# Side-Chain Swaps in a Nanobody Against an RND Efflux Permease

The target was a bacterial efflux RND transporter permease subunit.

Target sequence: PDITDNQVLVITTTPGLGAPDVERFVTIPVEQATRNIPGIKEQRSFSRFGLSLVTIVFNDQTDVYWARQQVSERLILVQQEIPKG

Starting nanobody, numbered sequentially along the chain: QVQLQESGGGLVQAGGSLRLSCAASRSIDSFYAMNWYRQPPGMQRELVATITSNDGTNYADSVKGRFTISRDRARNTVYLQMNSLKPEDTGVYYCNAVPIFRFADEPGEYWGQGTQVTVSS

All structures and outcomes described here are a model's predictions, unverified by experiment.

## Round 1: A104S/D105L

In the binder's CDR3 loop, A104 lay against target L9 and shared a backbone hydrogen bond with it, while D105 formed a salt bridge with target R68. The A104S/D105L variant's predicted affinity decreased sharply, and the starting design remained the parent sequence. No reliable pose emerged. Leucine cannot pair with arginine's charge, a plausible cause, although the serine may have contributed.

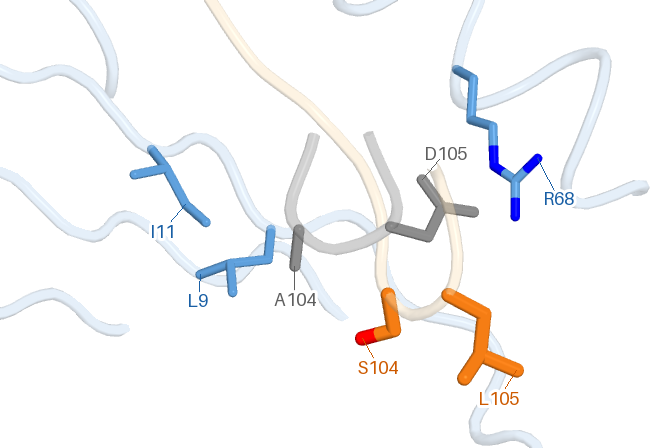
A104S/D105L with target L9, I11 and R68; old side chains are gray, new ones orange and target residues blue. The close-ups each come from a single predicted structure, whose polar contacts are dashed; the text counts only contacts that most of the models share.

## Round 2: I100L/F101Q

Binder I100 touched target I82, and F101 occupied a largely hydrophobic patch formed by target T12, V30, L75, V78, Q79 and I82. Engineered into the parent sequence, I100L/F101Q roughly preserved modelled binding, and was not adopted. L100 kept the I82 contact and added a backbone hydrogen bond with target T13. Q101 touched target V10, T12 and L75 and hydrogen-bonded to T12. The new bonds may have offset the lost aromatic packing.

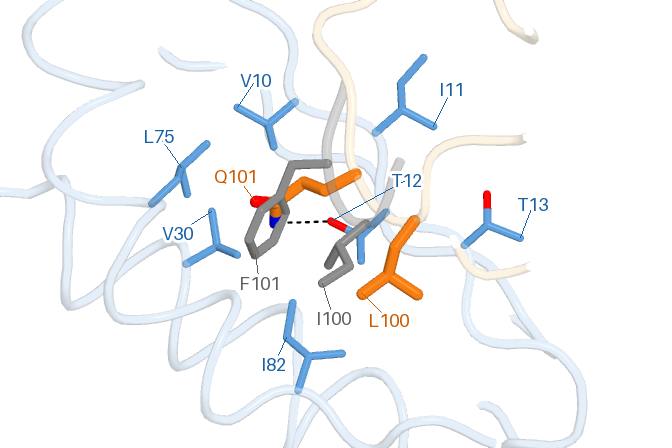
I100L/F101Q with target V10, T12, T13, L75 and I82.

## Round 3: Y32S/I100D

Binder Y32, in CDR1, rested on target T13 and P15, and I100 on target I82. Put simply, Y32S/I100D was predicted to make the binder stick far less tightly. The variant could not be placed with confidence. Shrinking the tyrosine or setting a charge beside an isoleucine could each have been costly.

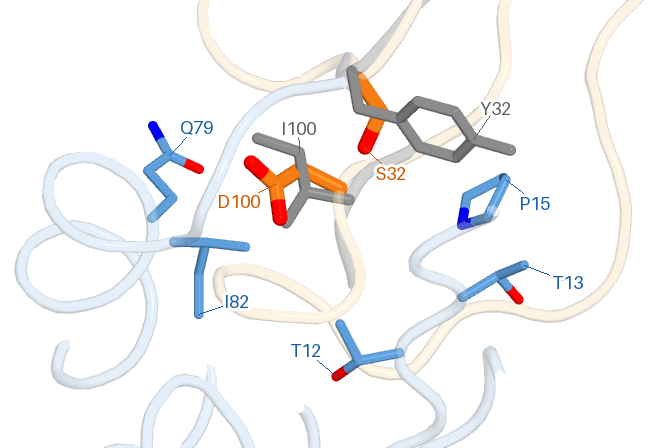
Y32S/I100D laid onto the parent's pose, with target T13, P15 and I82.

## Round 4: S30T/D105Y

Binder S30 grazed target Q79, and D105 paired with target R68. The S30T/D105Y variant's computed affinity decreased, and its pose was uncertain. As in round 1, removing the negative charge opposite R68 was a likely cause, though never tested alone.

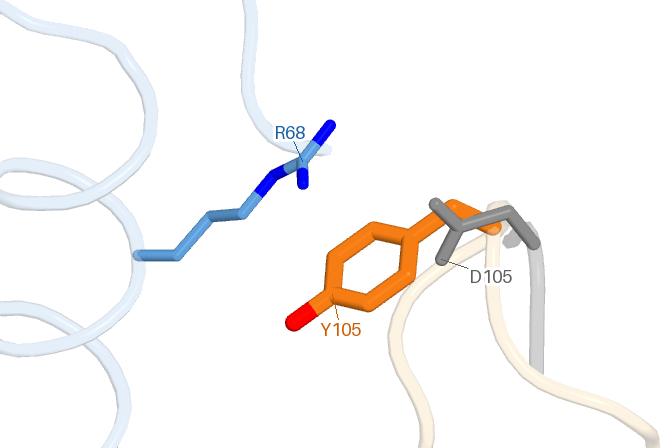
D105Y with target R68.

## Round 5: D29Y/N54L

Binder D29 lightly brushed target Q79, while N54, in CDR2, lay against target K84. Introduced into the parent sequence, D29Y/N54L greatly loosened predicted binding. There was no dependable pose to explain why, although both swaps put bulky, more hydrophobic groups near polar target residues.

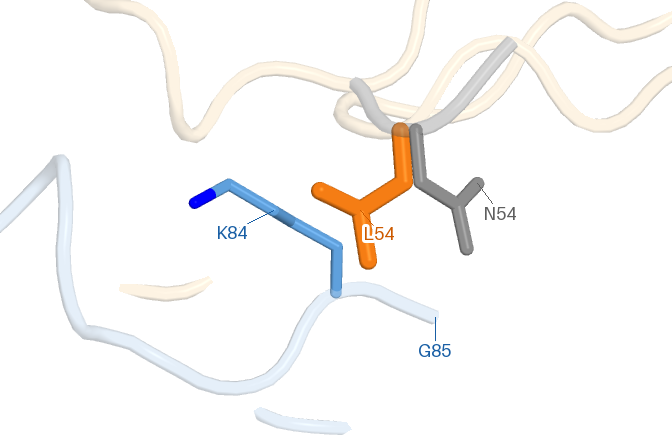
N54L laid onto the parent's pose, with target K84 and G85.

## Round 6: Y32F/F101R

Binder Y32 contacted target T13 and P15, and F101 filled the hydrophobic patch. In the model, Y32F/F101R made the binder stick less tightly. F32 retained the tyrosine's contacts. R101 touched target V10 and L75 and hydrogen-bonded to T12, but lost V30, V78, Q79 and I82, suggesting that a charged side chain suited this greasy surface poorly.

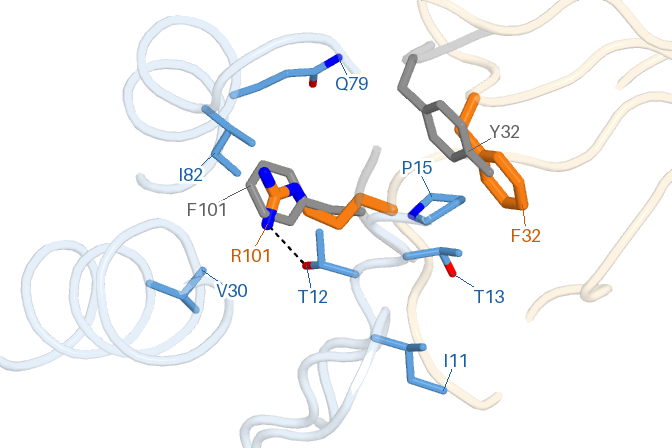
Y32F/F101R with target T12, T13, P15, V30, Q79 and I82.

## Round 7: I100F/E106D

Binder I100 leaned on target I82, and E106 formed a salt bridge with target R68. The I100F/E106D variant's predicted affinity fell. D106 kept the salt bridge. F100 gained a backbone bond with target T13 but traded I82 for K84, and binder F101 lost target V30. The larger ring may have disturbed the neighboring packing.

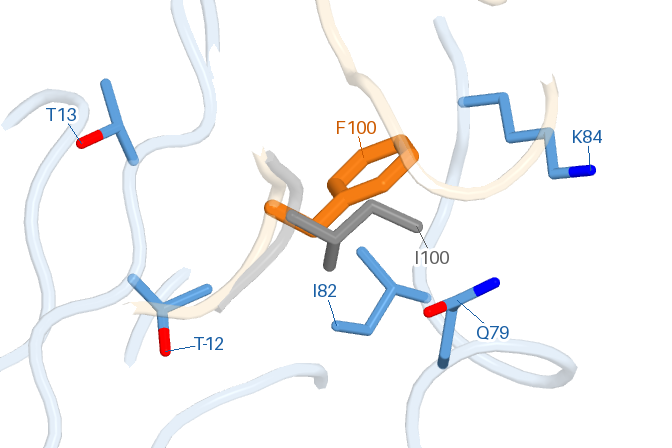
I100F with target T13, I82 and K84.

## Round 8: F101V/R102Y

Binder F101 sat in the hydrophobic patch, while R102 lay along target I11, their backbones hydrogen-bonded. Built into the parent sequence, F101V/R102Y loosened computed binding. The model settled on no convincing pose. Valine was probably too short to span the patch, but its effect could not be separated from the tyrosine's.

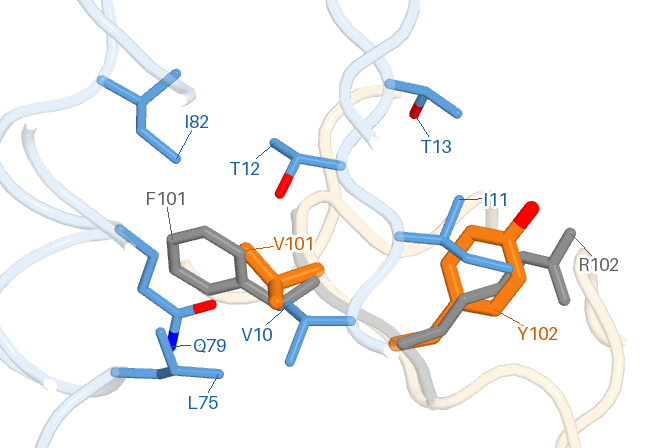
F101V/R102Y with target I11, T12, L75, Q79 and I82.

## Round 9: D29T/R102I

Binder D29 skimmed target Q79, and R102 paired with target I11. D29T/R102I was expected to make the binder stick less tightly. Both new residues kept the old contacts, and binder F103 even gained target L75, so the contacts did not explain the decline.

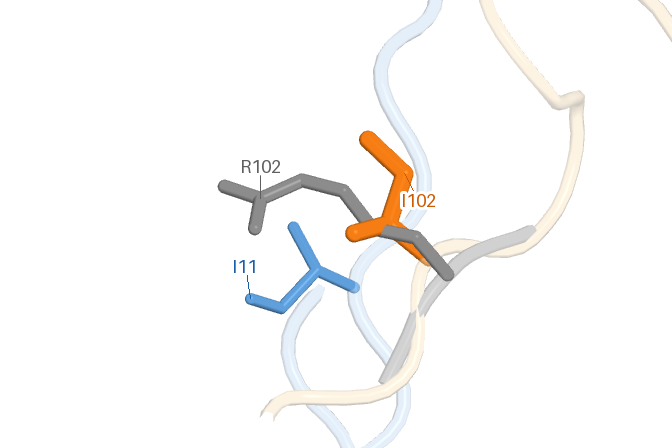
R102I with target I11.

## Round 10: S53A/N54G

Binder S53 and N54 both rested against target K84. The S53A/N54G variant's predicted affinity increased, and it became the parent sequence. A53 still touched K84, G54 only grazed K84 and G85, and binder T52 gained a hydrogen bond to the G85 backbone. Binder Y32 lost target T13, and F101 lost target I82. Smaller residues, including a flexible glycine, may have let CDR2 settle more comfortably against this target loop.

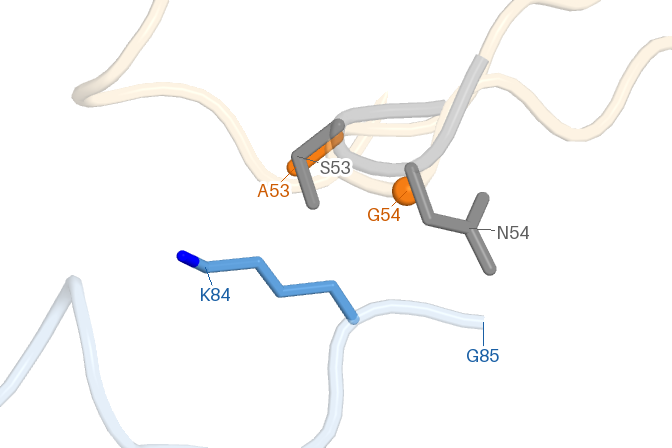
S53A/N54G with target K84 and G85.

## Round 11: T52I/F101Q

Binder T52 now bonded to target G85, and F101 covered target T12, V30, L75, V78 and Q79. Engineered into the new parent sequence, T52I/F101Q loosened modelled binding. I52 scarcely reached G85, while Q101 repeated its round 2 contacts. Because glutamine had been tolerated then, albeit alongside a different swap, the missing threonine hydroxyl was the likelier cause.

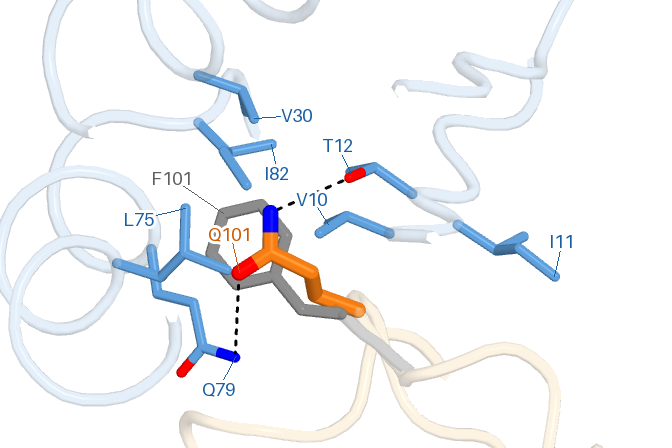
F101Q with target V10, T12, V30, L75 and Q79.

## Round 12: T52I/D105S

Binder T52 held the backbone of target G85, and D105 the charge of target R68. Put simply, T52I/D105S made the binder stick far less tightly in the prediction. I52 had no lasting contact, and S105 only brushed R68. Target I82 touched binder F101 instead of I100. Removing polar anchors from both CDR2 and CDR3 probably compounded the loss.

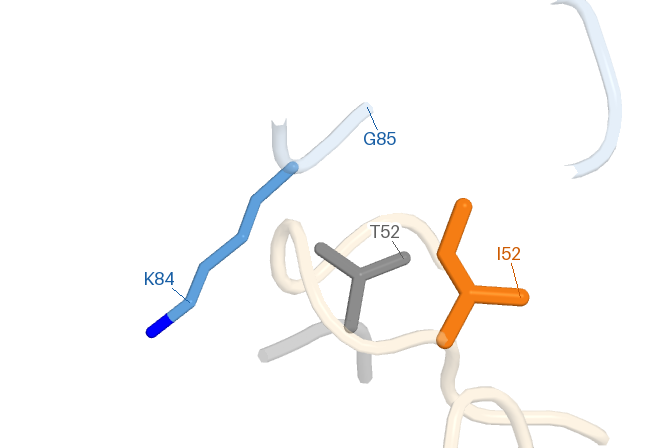
T52I with target K84 and G85.

## Round 13: Y32L/F101W

Binder Y32 lay on target P15, and F101 in the hydrophobic patch. The Y32L/F101W variant's computed affinity was about maintained, and the parent sequence stayed unchanged. L32 kept P15; W101 touched target T12, S72, L75 and Q79, hydrogen-bonding to the last. Binder A104 gained target I11, whereas T52 lost its G85 bond and I100 its I82 contact. Gains and losses apparently balanced.

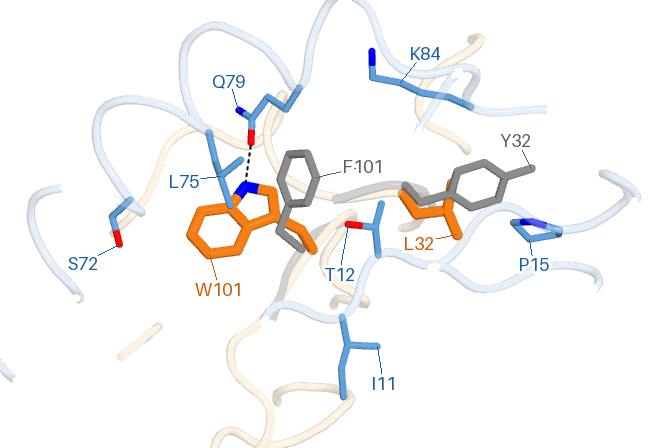
Y32L/F101W with target T12, P15, S72, L75 and Q79.

## Round 14: Y32L/R102Y

Binder Y32 touched target P15, and R102 ran alongside target I11. Placed in the parent sequence, Y32L/R102Y loosened predicted binding. Both local contacts survived, but hydrogen bonds from binder T52 to target G85 and from the I100 backbone to target T13 disappeared. Every variant lacking R102 had fared worse, hinting that arginine contributed something beyond backbone pairing.

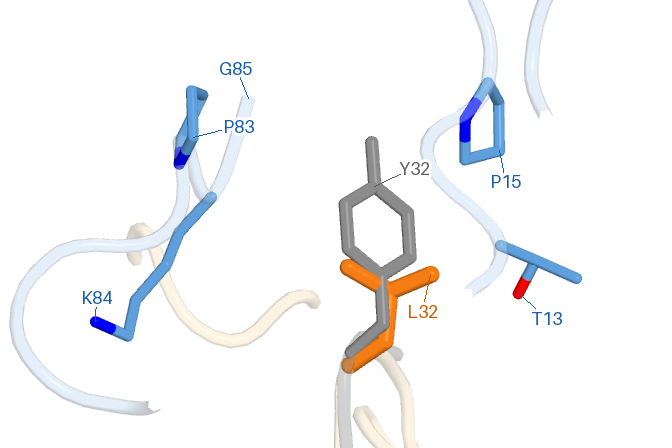
Y32L with target T13, P15 and G85.

## Round 15: G56S/E106R

In this parent, binder G56 and E106 made only glancing contact with target G85 and R68, respectively. G56S/E106R was predicted to make the binder stick less tightly. Both contacts remained marginal; binder F101 gained target V10 and I82, and I100 lost its bond with target T13. Repulsion between the new arginine and R68 was a reasonable explanation.

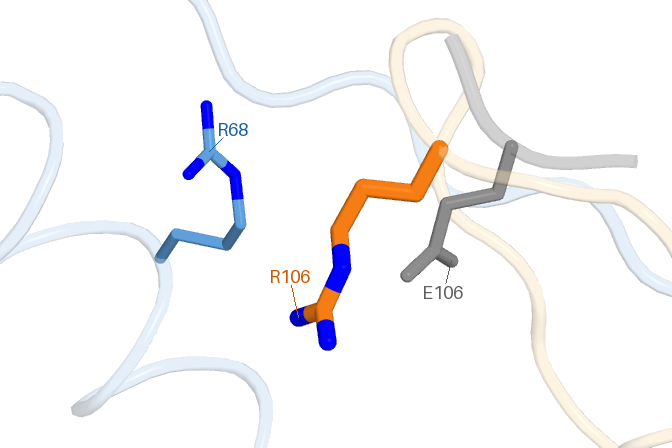
E106R with target R68.

## Round 16: T52L/E106V

Binder T52 hydrogen-bonded to target G85, and E106 lay at the edge of target R68. The T52L/E106V variant's modelled affinity dropped steeply. L52 made no persistent contact, V106 still grazed R68, and binder F101 regained target I82. Losing both the hydroxyl and a negative charge near R68 probably outweighed that gain.

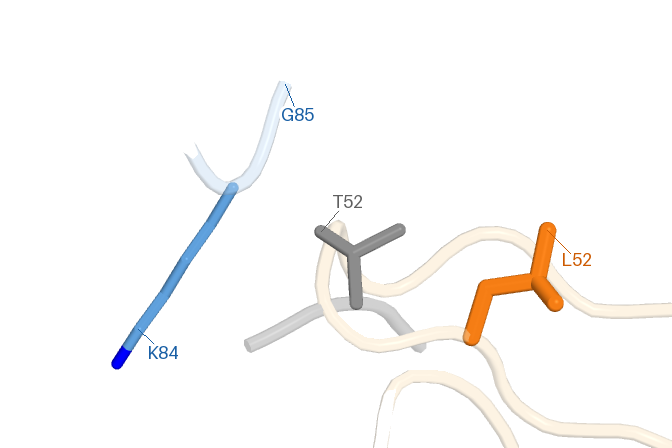
T52L with target K84 and G85.

## Round 17: T52V/P99T

Binder T52 bonded to target G85, whereas P99 had no consistent target contact. Engineered into the parent sequence, T52V/P99T greatly weakened predicted binding. V52 touched target K84 instead, and T99 remained uninvolved. Binder F101 gained target V10 and I82, but Y32, A53 and I100 lost their respective links to target P15, K84 and T13. Valine resembles threonine without its hydroxyl, again implicating that group, although proline may also have braced CDR3.

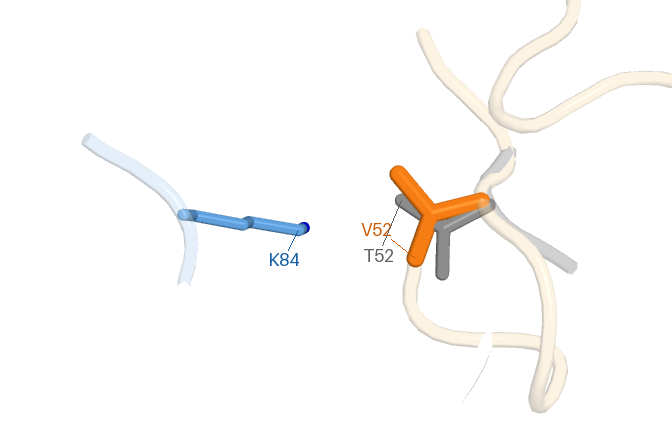
T52V with target K84, the old binder laid onto the new pose.

## Round 18: Y32R/G56S

Binder Y32 rested on target P15, and G56 skimmed target G85. In the model, Y32R/G56S made the binder stick more tightly, and both swaps were kept. R32 retained P15 and hydrogen-bonded to the backbone and side chain of target T13, while S56 remained peripheral. Binder F101 regained target I82, and I100 lost its T13 bond. The arginine's reach offered a plausible explanation, but neither swap was tested alone.

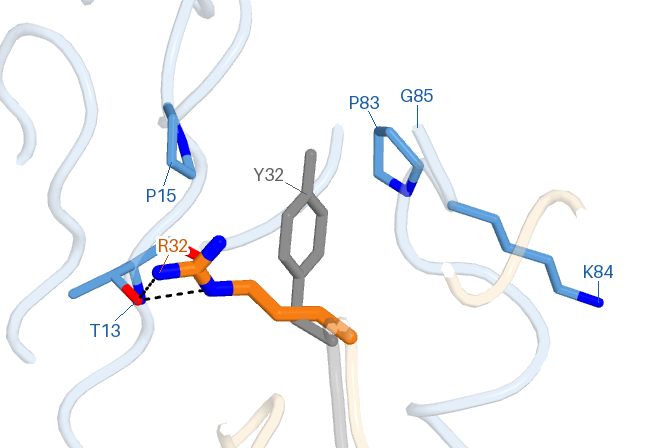
Y32R with target T13, P15 and K84.

## What the target favored

The best design carried Y32R/S53A/N54G/G56S. It was predicted to bind far better than the starting nanobody, with a confidently modelled interface.

Final sequence: QVQLQESGGGLVQAGGSLRLSCAASRSIDSFRAMNWYRQPPGMQRELVATITAGDSTNYADSVKGRFTISRDRARNTVYLQMNSLKPEDTGVYYCNAVPIFRFADEPGEYWGQGTQVTVSS

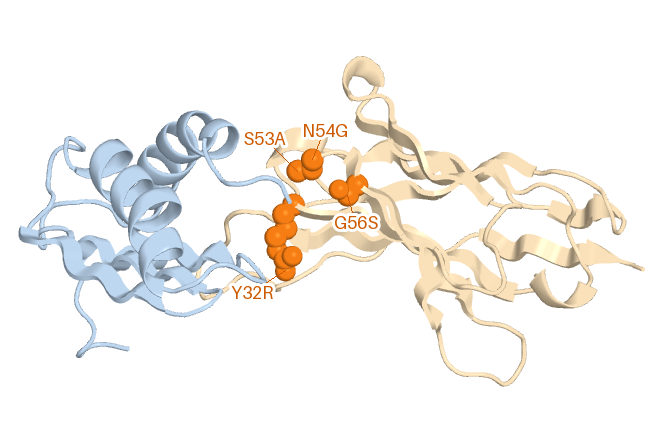
The final complex, with the target pale blue, the binder pale orange and side chains differing from the start as orange spheres.

CDR3 carried the core of the interface. Binder R102 and A104 paired backbone to backbone with the target strand at I11 and L9. F101 and the unvaried F103 lay between strand and helix, the latter against target V8, V10, R68, V71, S72 and L75. The predictions favored an aliphatic residue at binder position 100, a large uncharged one at 101 (tryptophan and, in one pairing, glutamine were tolerated), arginine at 102, and acidic residues at 105 and 106 near target R68.

Around this core, they favored a long hydrogen-bond donor at binder position 32 facing target T13, threonine at 52 for the target G85 backbone, and small residues at 53 and 54 beside target K84. They disfavored hydrophobic replacements at 52, loss of either acid, a charge or ring at 100, and a short or positive side chain at 101. Because all swaps came in pairs, each single-position preference remained an inference.